# Side-chain chemistry of a minibinder against Cse60

The target is the sporulation protein Cse60 from the Bacillus cereus group. Its binding site mixes greasy side chains with charged and polar ones, many of them on β-strands. The chemical problem is to cover the hydrocarbon without leaving polar groups buried and unpaired. All structures and binding effects here come from models, and none is an experimental finding.

Target sequence: MLPLQVKLINSEFLDRGIEFEDAINVFCKTIEANGYEVTDIKYQMTYTPAEPSVSCSSEQVHTALIMYK

Starting binder, 94 residues: SYSEKEQKELLLELFTKIKDALEAAEGEKWVKVKLSKELVEQFGLDNPELNPNDGLDFEDDEDDPDMVIMTIQKNGVKPFQAAVKSLKEILAQQ

At the outset, binder helices 1 and 2 meet the target's N-terminal segment, the loop around binder position 50 reaches target Lys7, Tyr36 and Tyr68, and helix 3 lies across the target's strands. Each variant is compared with the working design, meaning the best so far. Residues belong to the binder unless identified as the target's.

## 1. Lys8Tyr + Pro52Phe

Computed for Lys8Tyr + Pro52Phe: tighter binding to the target. In helix 1, Lys8 only grazes target Leu4 and Met67, whereas tyrosine lays a ring against both. In the loop, Phe52 reaches target Phe27 and forms a backbone hydrogen bond with target Lys7, which Pro52 hardly met. Better coverage of nonpolar surface plausibly explains the gain, and both substitutions are kept.

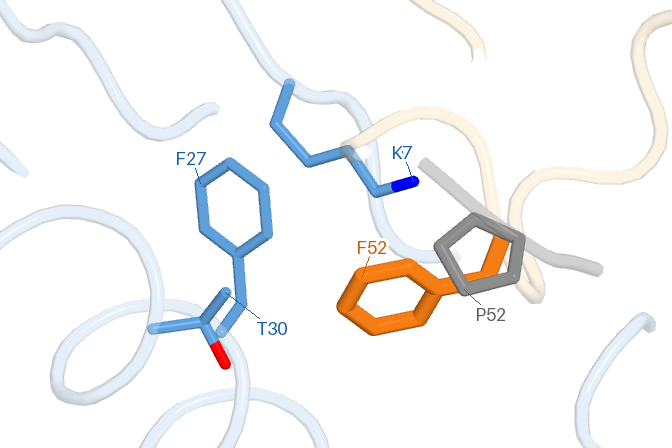
Pro52Phe near target Lys7, Phe27 and Thr30, with the old side chain gray, the new one orange and target residues blue. Here and below, any dashes link polar atoms that lie close in one sampled model; the text counts only contacts that most of the models share.

## 2. Phe43Ile + Asn75Gln + Pro79Gly

Phe43Ile + Asn75Gln + Pro79Gly gives a better predicted binder. Ile43, in helix 2, retains the backbone hydrogen bond to target Val6 and moves its side-chain contact from target Leu4 to Val6. In helix 3, Gln75 stays against target Phe13, while glycine gives up most of proline's contact with target Leu8 and Asn10. Ala83 now meets target Leu65, so the smaller residue may let the helix settle differently. All three enter the working design.

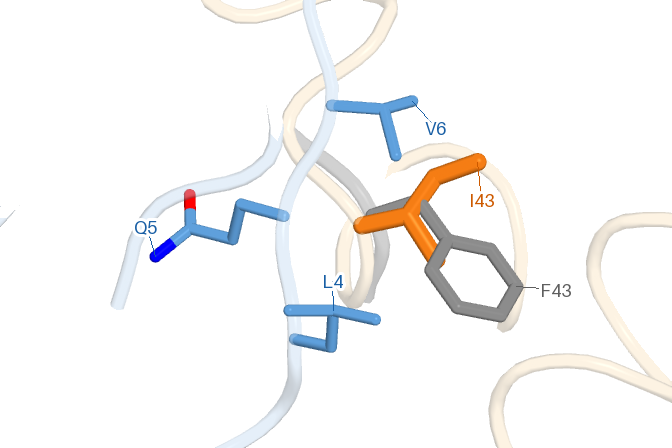
Phe43Ile beside target Leu4, Gln5 and Val6.

## 3. Gln73His + Phe80Ile

Engineered into the working design, Gln73His + Phe80Ile is predicted to loosen binding. Histidine, in strand 3, rests on target Phe13 as glutamine does. The clearer change is in helix 3, where isoleucine scarcely reaches the target Leu8 that Phe80 covers. Hydrophobic character without sufficient reach may be inadequate here. The pair is dropped.

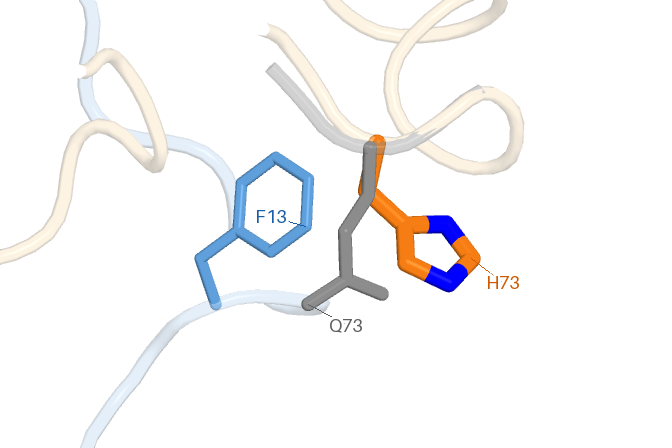
Gln73His beside target Phe13.

## 4. Gln42Ile + Gly76Gln + Lys78Thr

Checked in silico, Gln42Ile + Gly76Gln + Lys78Thr looks like a downgrade. Ile42, in helix 2, loses glutamine's contact with target Pro3. In helix 3, Gln76 adds packing on target Phe13, and Thr78 trades lysine's contacts with target Thr48 and Val61 for a hydrogen bond to target Glu12. Leu50 also loses its backbone hydrogen bond to target Lys7. The losses apparently outweigh the gains, and the working design stands.

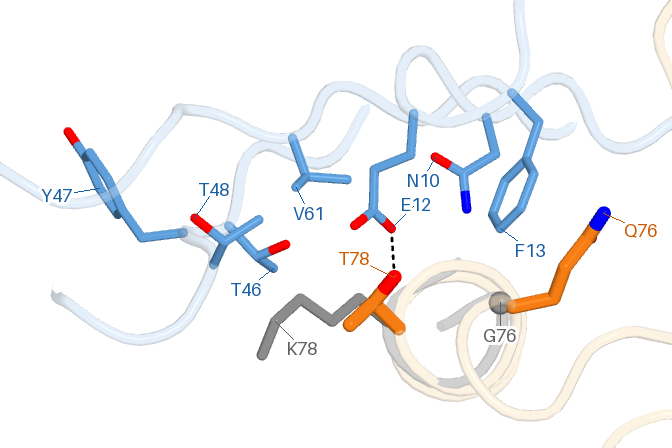
Lys78Thr and Gly76Gln near target Asn10, Glu12, Phe13, Thr48 and Val61.

## 5. Leu50Lys + Gly76Gln + Lys78Thr

For Leu50Lys + Gly76Gln + Lys78Thr, the computed result is tighter binding. Lys50 leaves the patch that leucine occupies, target Phe27, Ile31 and Tyr68, to lie against target Met1 and Gln5 and hydrogen-bond to target Tyr36. Gln76 again meets target Phe13, and Thr78 now bonds to both target Asn10 and Glu12, polar partners suited to its hydroxyl.

All three are carried forward. The helix 3 pair also appears in variant 4, so its outcome depends on the accompanying substitution.

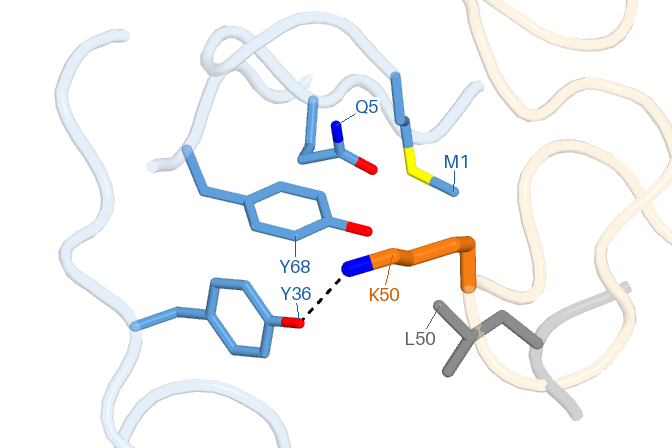
Leu50Lys near target Met1, Gln5, Tyr36 and Tyr68, with the old binder laid onto the new pose.

## 6. Gln42Ile + Lys50Pro + Asn53Gln

Gln42Ile + Lys50Pro + Asn53Gln yields a better binder in the model. Proline returns position 50 to target Phe27, Ile31 and Tyr68 while staying in touch with target Tyr36. Its compact ring suits this largely aromatic patch and may stiffen the loop, where Asn51 gains a hydrogen bond to target Lys7 and Phe52 gains contact with target Leu8.

Ile42 keeps a backbone hydrogen bond to target Leu2 and adds side-chain packing there. Position 53 remains peripheral. All three are adopted, including the Gln42Ile that was set aside with variant 4.

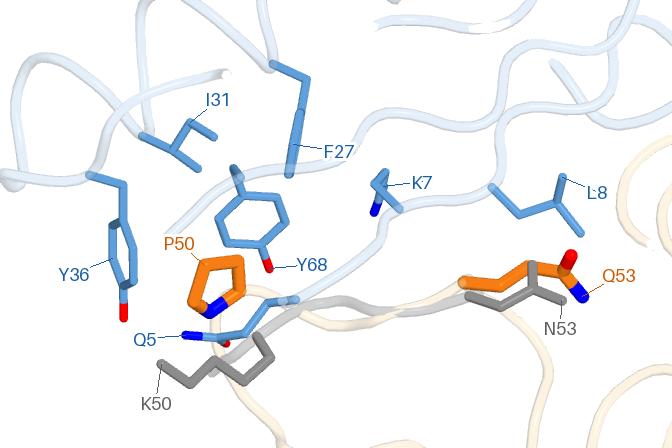
Lys50Pro and Asn53Gln near target Lys7, Leu8, Phe27, Ile31, Tyr36 and Tyr68.

## 7. Leu10Ile + Gly79Lys

Introduced into the working design, Leu10Ile + Gly79Lys greatly loosens predicted binding. Both residues gain contact: Ile10, in helix 1, with target Leu2, and Lys79 with target Leu8 and Asn10. However, the binder shifts, separating Ile42 from its backbone partner, target Leu2, and Pro50 from target Phe27. Lysine may need more room than helix 3 can spare. Neither is kept.

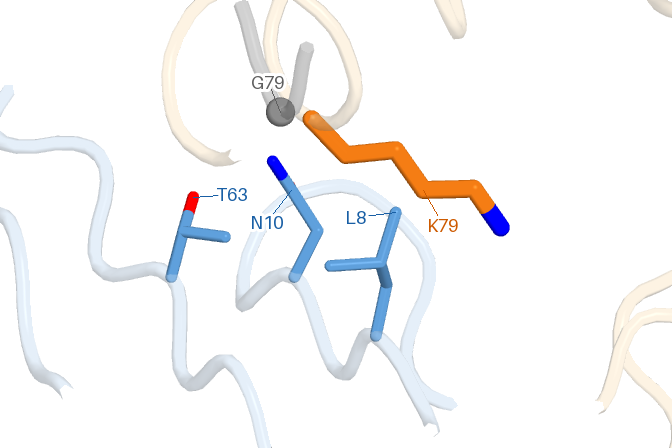
Gly79Lys beside target Leu8, Asn10 and Thr63.

## 8. Gln73Leu + Gln76Phe + Gly79Lys

In silico, Gln73Leu + Gln76Phe + Gly79Lys looks like a major downgrade. The model cannot place this binder reliably, so its contacts are unknown. Leucine and phenylalanine might seem natural replacements for glutamines near target Phe13, but they arrive with Lys79, shared with variant 7. Crowding is a possible cause, and the set is discarded.

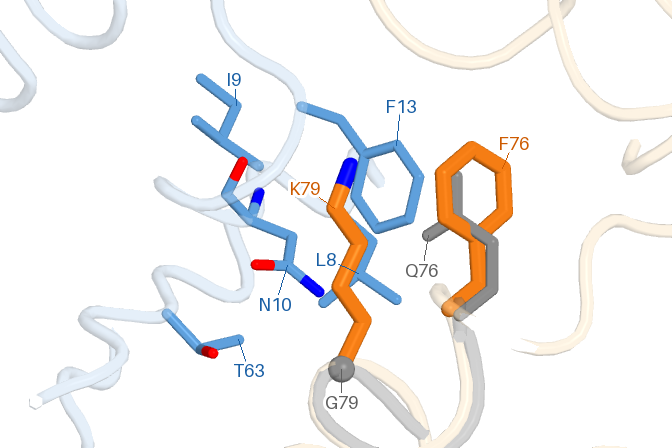
Gly79Lys and Gln76Phe near target Leu8, Asn10, Phe13 and Thr63, with the variant laid onto the earlier pose.

## 9. Phe15Leu + Pro50Tyr + Gln76Thr

Computed for Phe15Leu + Pro50Tyr + Gln76Thr: weaker binding. Tyr50 keeps target Ile31 and Tyr36 and hydrogen-bonds to target Asn34, but lets go of target Phe27 and Tyr68. The larger ring thus appears to fit the patch less completely. Leu15, in helix 1, loses phenylalanine's light touch on target Val6 and Leu65, while Thr76 still meets target Phe13. The working design is unchanged.

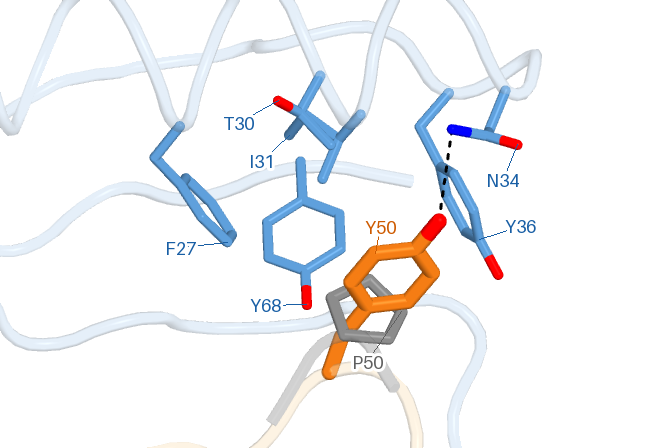
Pro50Tyr among target Phe27, Ile31, Asn34, Tyr36 and Tyr68.

## 10. Leu10Ala + Gly79Glu

Leu10Ala + Gly79Glu makes a much worse predicted binder. Glu79 reaches target Leu8 and hydrogen-bonds to target Asn10, but brings a charge beside hydrocarbon. Ala10 loses leucine's marginal contact with target Leu2. Tyr2 and Gln7 also release target Leu2, and Leu11 releases target Leu4. The new hydrogen bond seems poor compensation, and the pair is rejected.

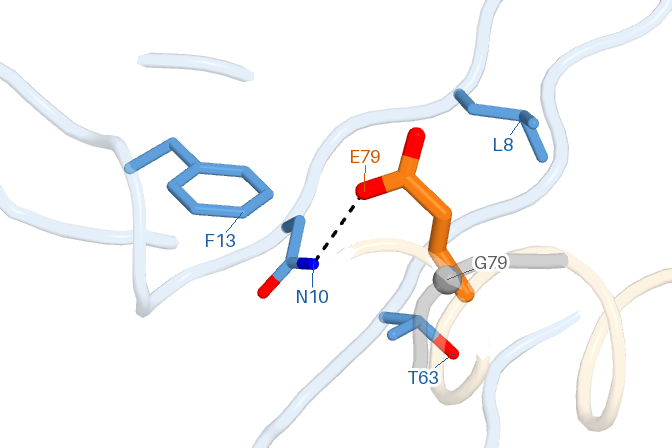
Gly79Glu near target Leu8, Asn10, Phe13 and Thr63.

## 11. Gln7Arg + Gly79Ser + Ala83Ile

Built into the working design, Gln7Arg + Gly79Ser + Ala83Ile is expected to loosen binding sharply. Gln7, in helix 1, lies on target Leu2 and Leu4 and hydrogen-bonds to the latter's backbone; arginine exchanges all this for contact with target Pro3. Ser79 bonds to target Asn10, and position 83 switches from target Leu65 to Leu8. The binder moves, perhaps because two small helix 3 residues grow together. None is retained.

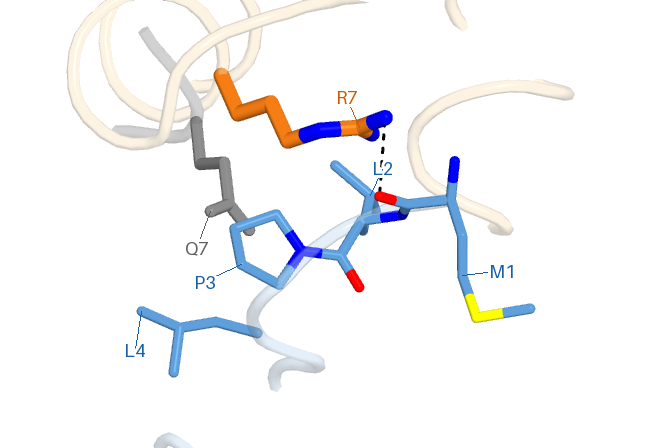
Gln7Arg beside target Met1, Leu2, Pro3 and Leu4.

## 12. Pro50Val + Phe52Tyr

Checked in silico, Pro50Val + Phe52Tyr looks like a large downgrade. Valine covers most of proline's patch but misses target Phe27. Phe52 lies along target Val6, Lys7 and Leu8 and pairs its backbone with that of target Leu8; tyrosine shows only a backbone hydrogen bond to target Lys7. Its hydroxyl may be hard to accommodate in this setting. Pro50 and Phe52 stay.

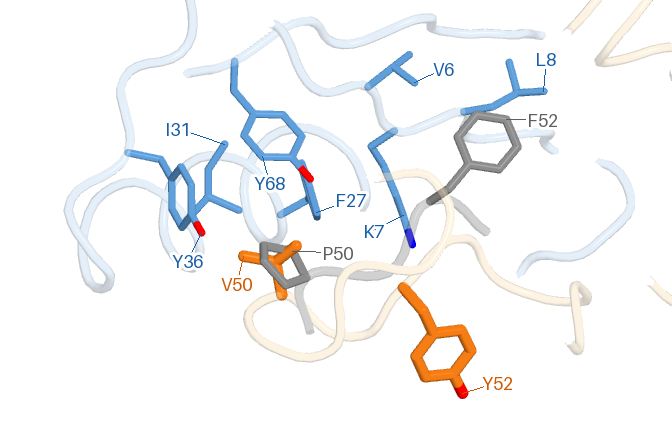
Pro50Val and Phe52Tyr near target Val6, Lys7, Leu8, Phe27, Ile31, Tyr36 and Tyr68.

## 13. Gln7Phe + Asn47Tyr

The computation for Gln7Phe + Asn47Tyr gives much weaker binding. Phe7 rests on target Leu4 and Gln5, but its ring cannot supply glutamine's hydrogen bond to the target backbone. In the loop, Asn47 brushes target Met1 and Gln5, whereas tyrosine finds no lasting partner. Ile42 also loses its backbone bond to target Leu2. Lost polar pairing may explain the decline, and neither substitution is adopted.

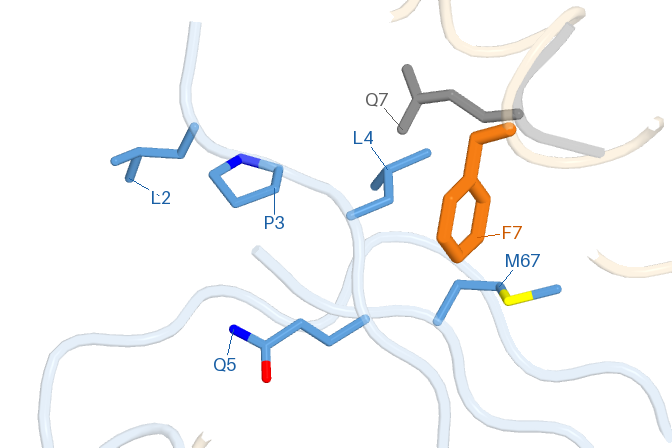
Gln7Phe near target Leu2, Pro3, Leu4, Gln5 and Met67.

## 14. Gln76Asp + Ala83Gln + Lys85Leu

Gln76Asp + Ala83Gln + Lys85Leu is modelled as a far worse binder. Asp76 leaves target Phe13 for target Val61 and hydrogen bonds with target Glu12 and Thr46. Gln83 puts a polar side chain against target Leu65, and Leu85 loses lysine's contact with target Gln44. The binder repositions and several contacts with target Leu2 disappear, suggesting that changes on helix 3 can disturb the far end of the interface. The set is dropped.

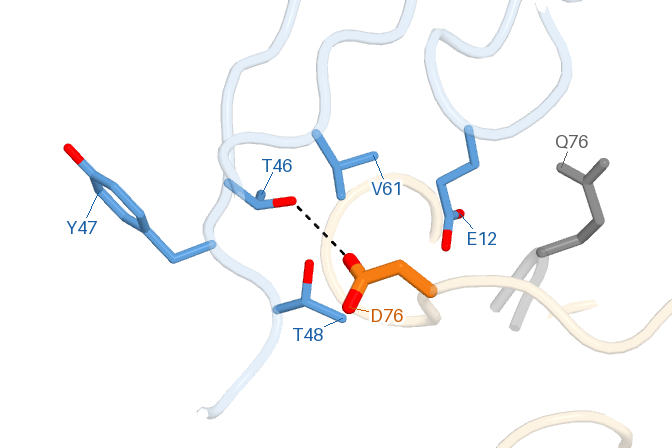
Gln76Asp near target Glu12, Thr46 and Val61, with the old binder laid onto the new pose.

## 15. Ile42Leu + Phe52Tyr + Gln76Val

Placed in the working design, Ile42Leu + Phe52Tyr + Gln76Val markedly loosens predicted binding. Leu42 trades both packing and backbone pairing with target Leu2 for contact with target Pro3, while Val76 stays on target Phe13. Tyr52 slides toward target Ile9 and Leu14 and hydrogen-bonds to the backbone of target Asn10.

In the altered pose, Pro50 loses most of its patch, a likely cost that a new salt bridge from Asp54 to target Lys7 does not offset. Nothing is carried forward.

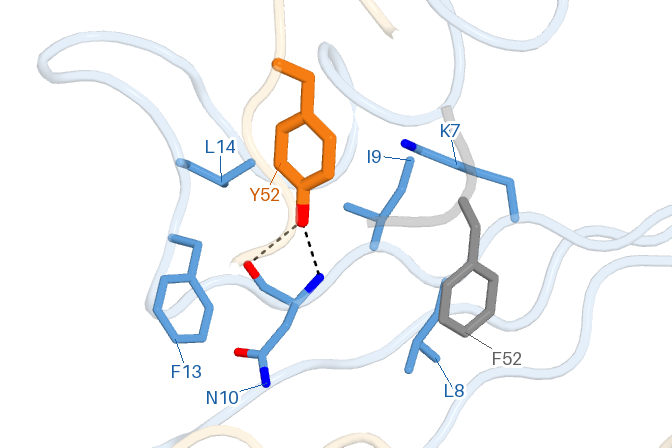
Phe52Tyr near target Lys7, Leu8, Ile9, Asn10 and Leu14, with the old binder laid onto the new pose.

## 16. Pro50Ala + Glu89Arg + Ile90Met

In silico, Pro50Ala + Glu89Arg + Ile90Met appears to be a steep downgrade. Alanine gains a backbone hydrogen bond to target Lys7 but no longer covers target Ile31 and Tyr36. Late in helix 3, Arg89 loses glutamate's hydrogen bond to target Gln44, while Met90 lies on target Lys42 as isoleucine does. Thinner packing and the missing bond could both contribute. The working design remains.

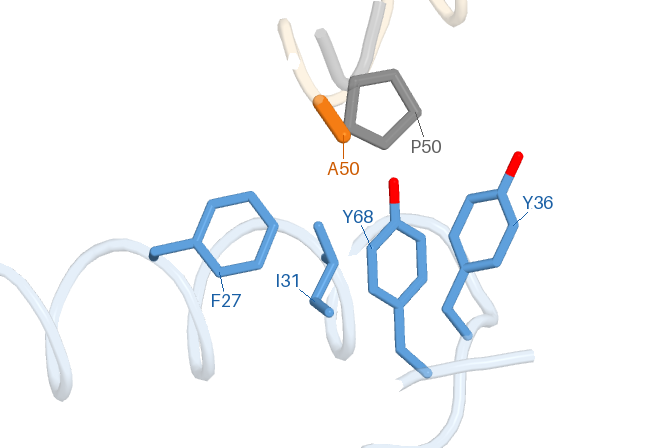
Pro50Ala among target Phe27, Ile31, Tyr36 and Tyr68.

## 17. Ile42Glu + Gln76Ser + Lys85Glu

Computed for Ile42Glu + Gln76Ser + Lys85Glu: far weaker binding. Glu42 abandons target Leu2, a poor partner for a carboxylate. Ser76 still meets target Phe13, but nearby Thr78 loses its bond to target Asn10. Glu85 largely withdraws from target Gln44, and Glu89 stops bonding to it, possibly because the two glutamates, a helical turn apart, repel. All three are discarded.

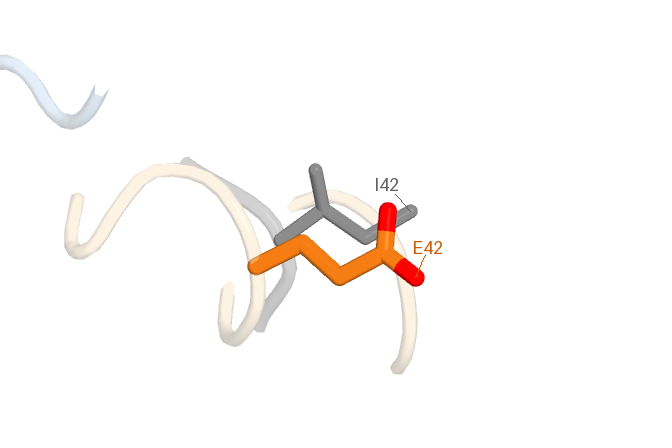
Ile42Glu with the old binder laid onto the new pose and no target residue near enough to draw.

## 18. Phe15Leu + Ala82Val

Phe15Leu + Ala82Val gives a much worse binder by prediction. Leu15 again fails to hold the target, and Val82, in helix 3, meets the same target Gln44 and Thr63 as alanine. These local changes do not explain so large a drop. Contacts with target Leu2 and Leu4 also fall away, hinting at an indirect effect. The pair is not kept.

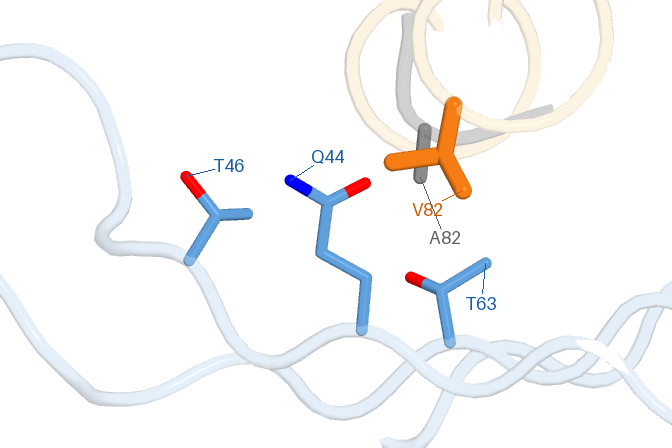
Ala82Val beside target Gln44, Thr46 and Thr63.

## 19. Leu11Gln + Glu41Ile + Asn47Phe

Engineered into the working design, Leu11Gln + Glu41Ile + Asn47Phe is predicted to loosen binding severely, and no dependable arrangement of the complex emerges. Glu41, in helix 2, and Asn47 only skim the target's N-terminus, but Leu11, in helix 1, sits on target Leu4 and Val6. A polar amide in that greasy contact is the leading suspect, though it is not tested alone. The set is rejected.

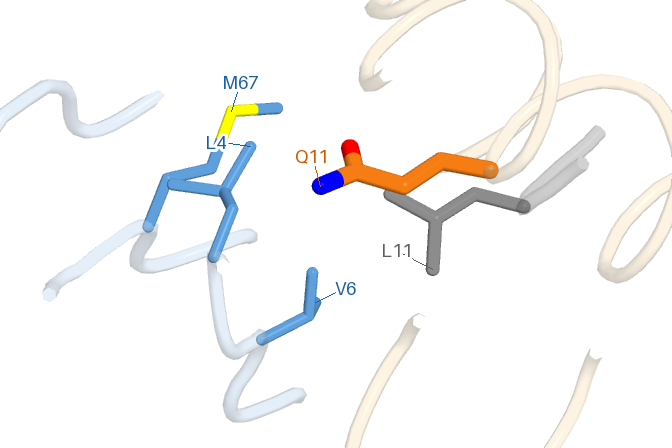
Leu11Gln beside target Leu4, Val6 and Met67.

## The resulting design

The best design overall is variant 6. Its predicted binding is far better than that of the starting binder, and its interface is modelled with confidence. It carries Lys8Tyr + Gln42Ile + Phe43Ile + Leu50Pro + Pro52Phe + Asn53Gln + Asn75Gln + Gly76Gln + Lys78Thr + Pro79Gly.

Final sequence: SYSEKEQYELLLELFTKIKDALEAAEGEKWVKVKLSKELVEIIGLDNPEPNFQDGLDFEDDEDDPDMVIMTIQKQQVTGFQAAVKSLKEILAQQ

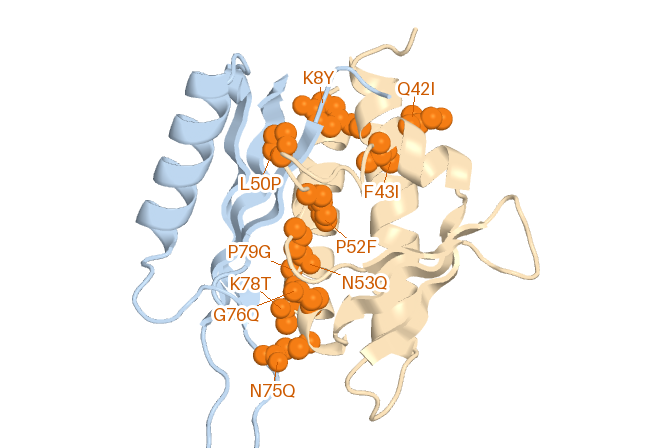
The whole final complex, with the target pale blue, the binder pale orange and side chains that differ from the start as orange spheres.

## What Cse60 asks of a binder

Every variant combines substitutions, so preferences at single positions are inferences. At the target's N-terminus, the predictions favor Gln7 for its hydrogen bond to the target backbone, with hydrophobic Tyr8, Leu11 and Ile42 covering target Leu2, Leu4 and Val6. In the loop, they favor compact Pro50 against target Phe27, Ile31, Tyr36 and Tyr68, with Asn51 and Phe52 hydrogen-bonded along the target strand at Lys7 and Leu8.

On helix 3, they favor small residues at 79, 82 and 83, Phe80 on target Leu8, Leu87 on target Leu65 and Ile90 on target Lys42. Polar residues complete this face: Gln75 and Gln76 beside target Phe13, Thr78 bonded to target Asn10 and Glu12, and Ser86 and Glu89 bonded to target Gln44.

The predictions weigh against replacing Gly79 with larger or charged residues, putting tyrosine at 52, shortening Phe15 or Phe80, replacing Gln7, and introducing polar side chains at 11 or 42. Above all, they disfavor a new local contact that costs the binder its hold on target Leu2 and Leu4.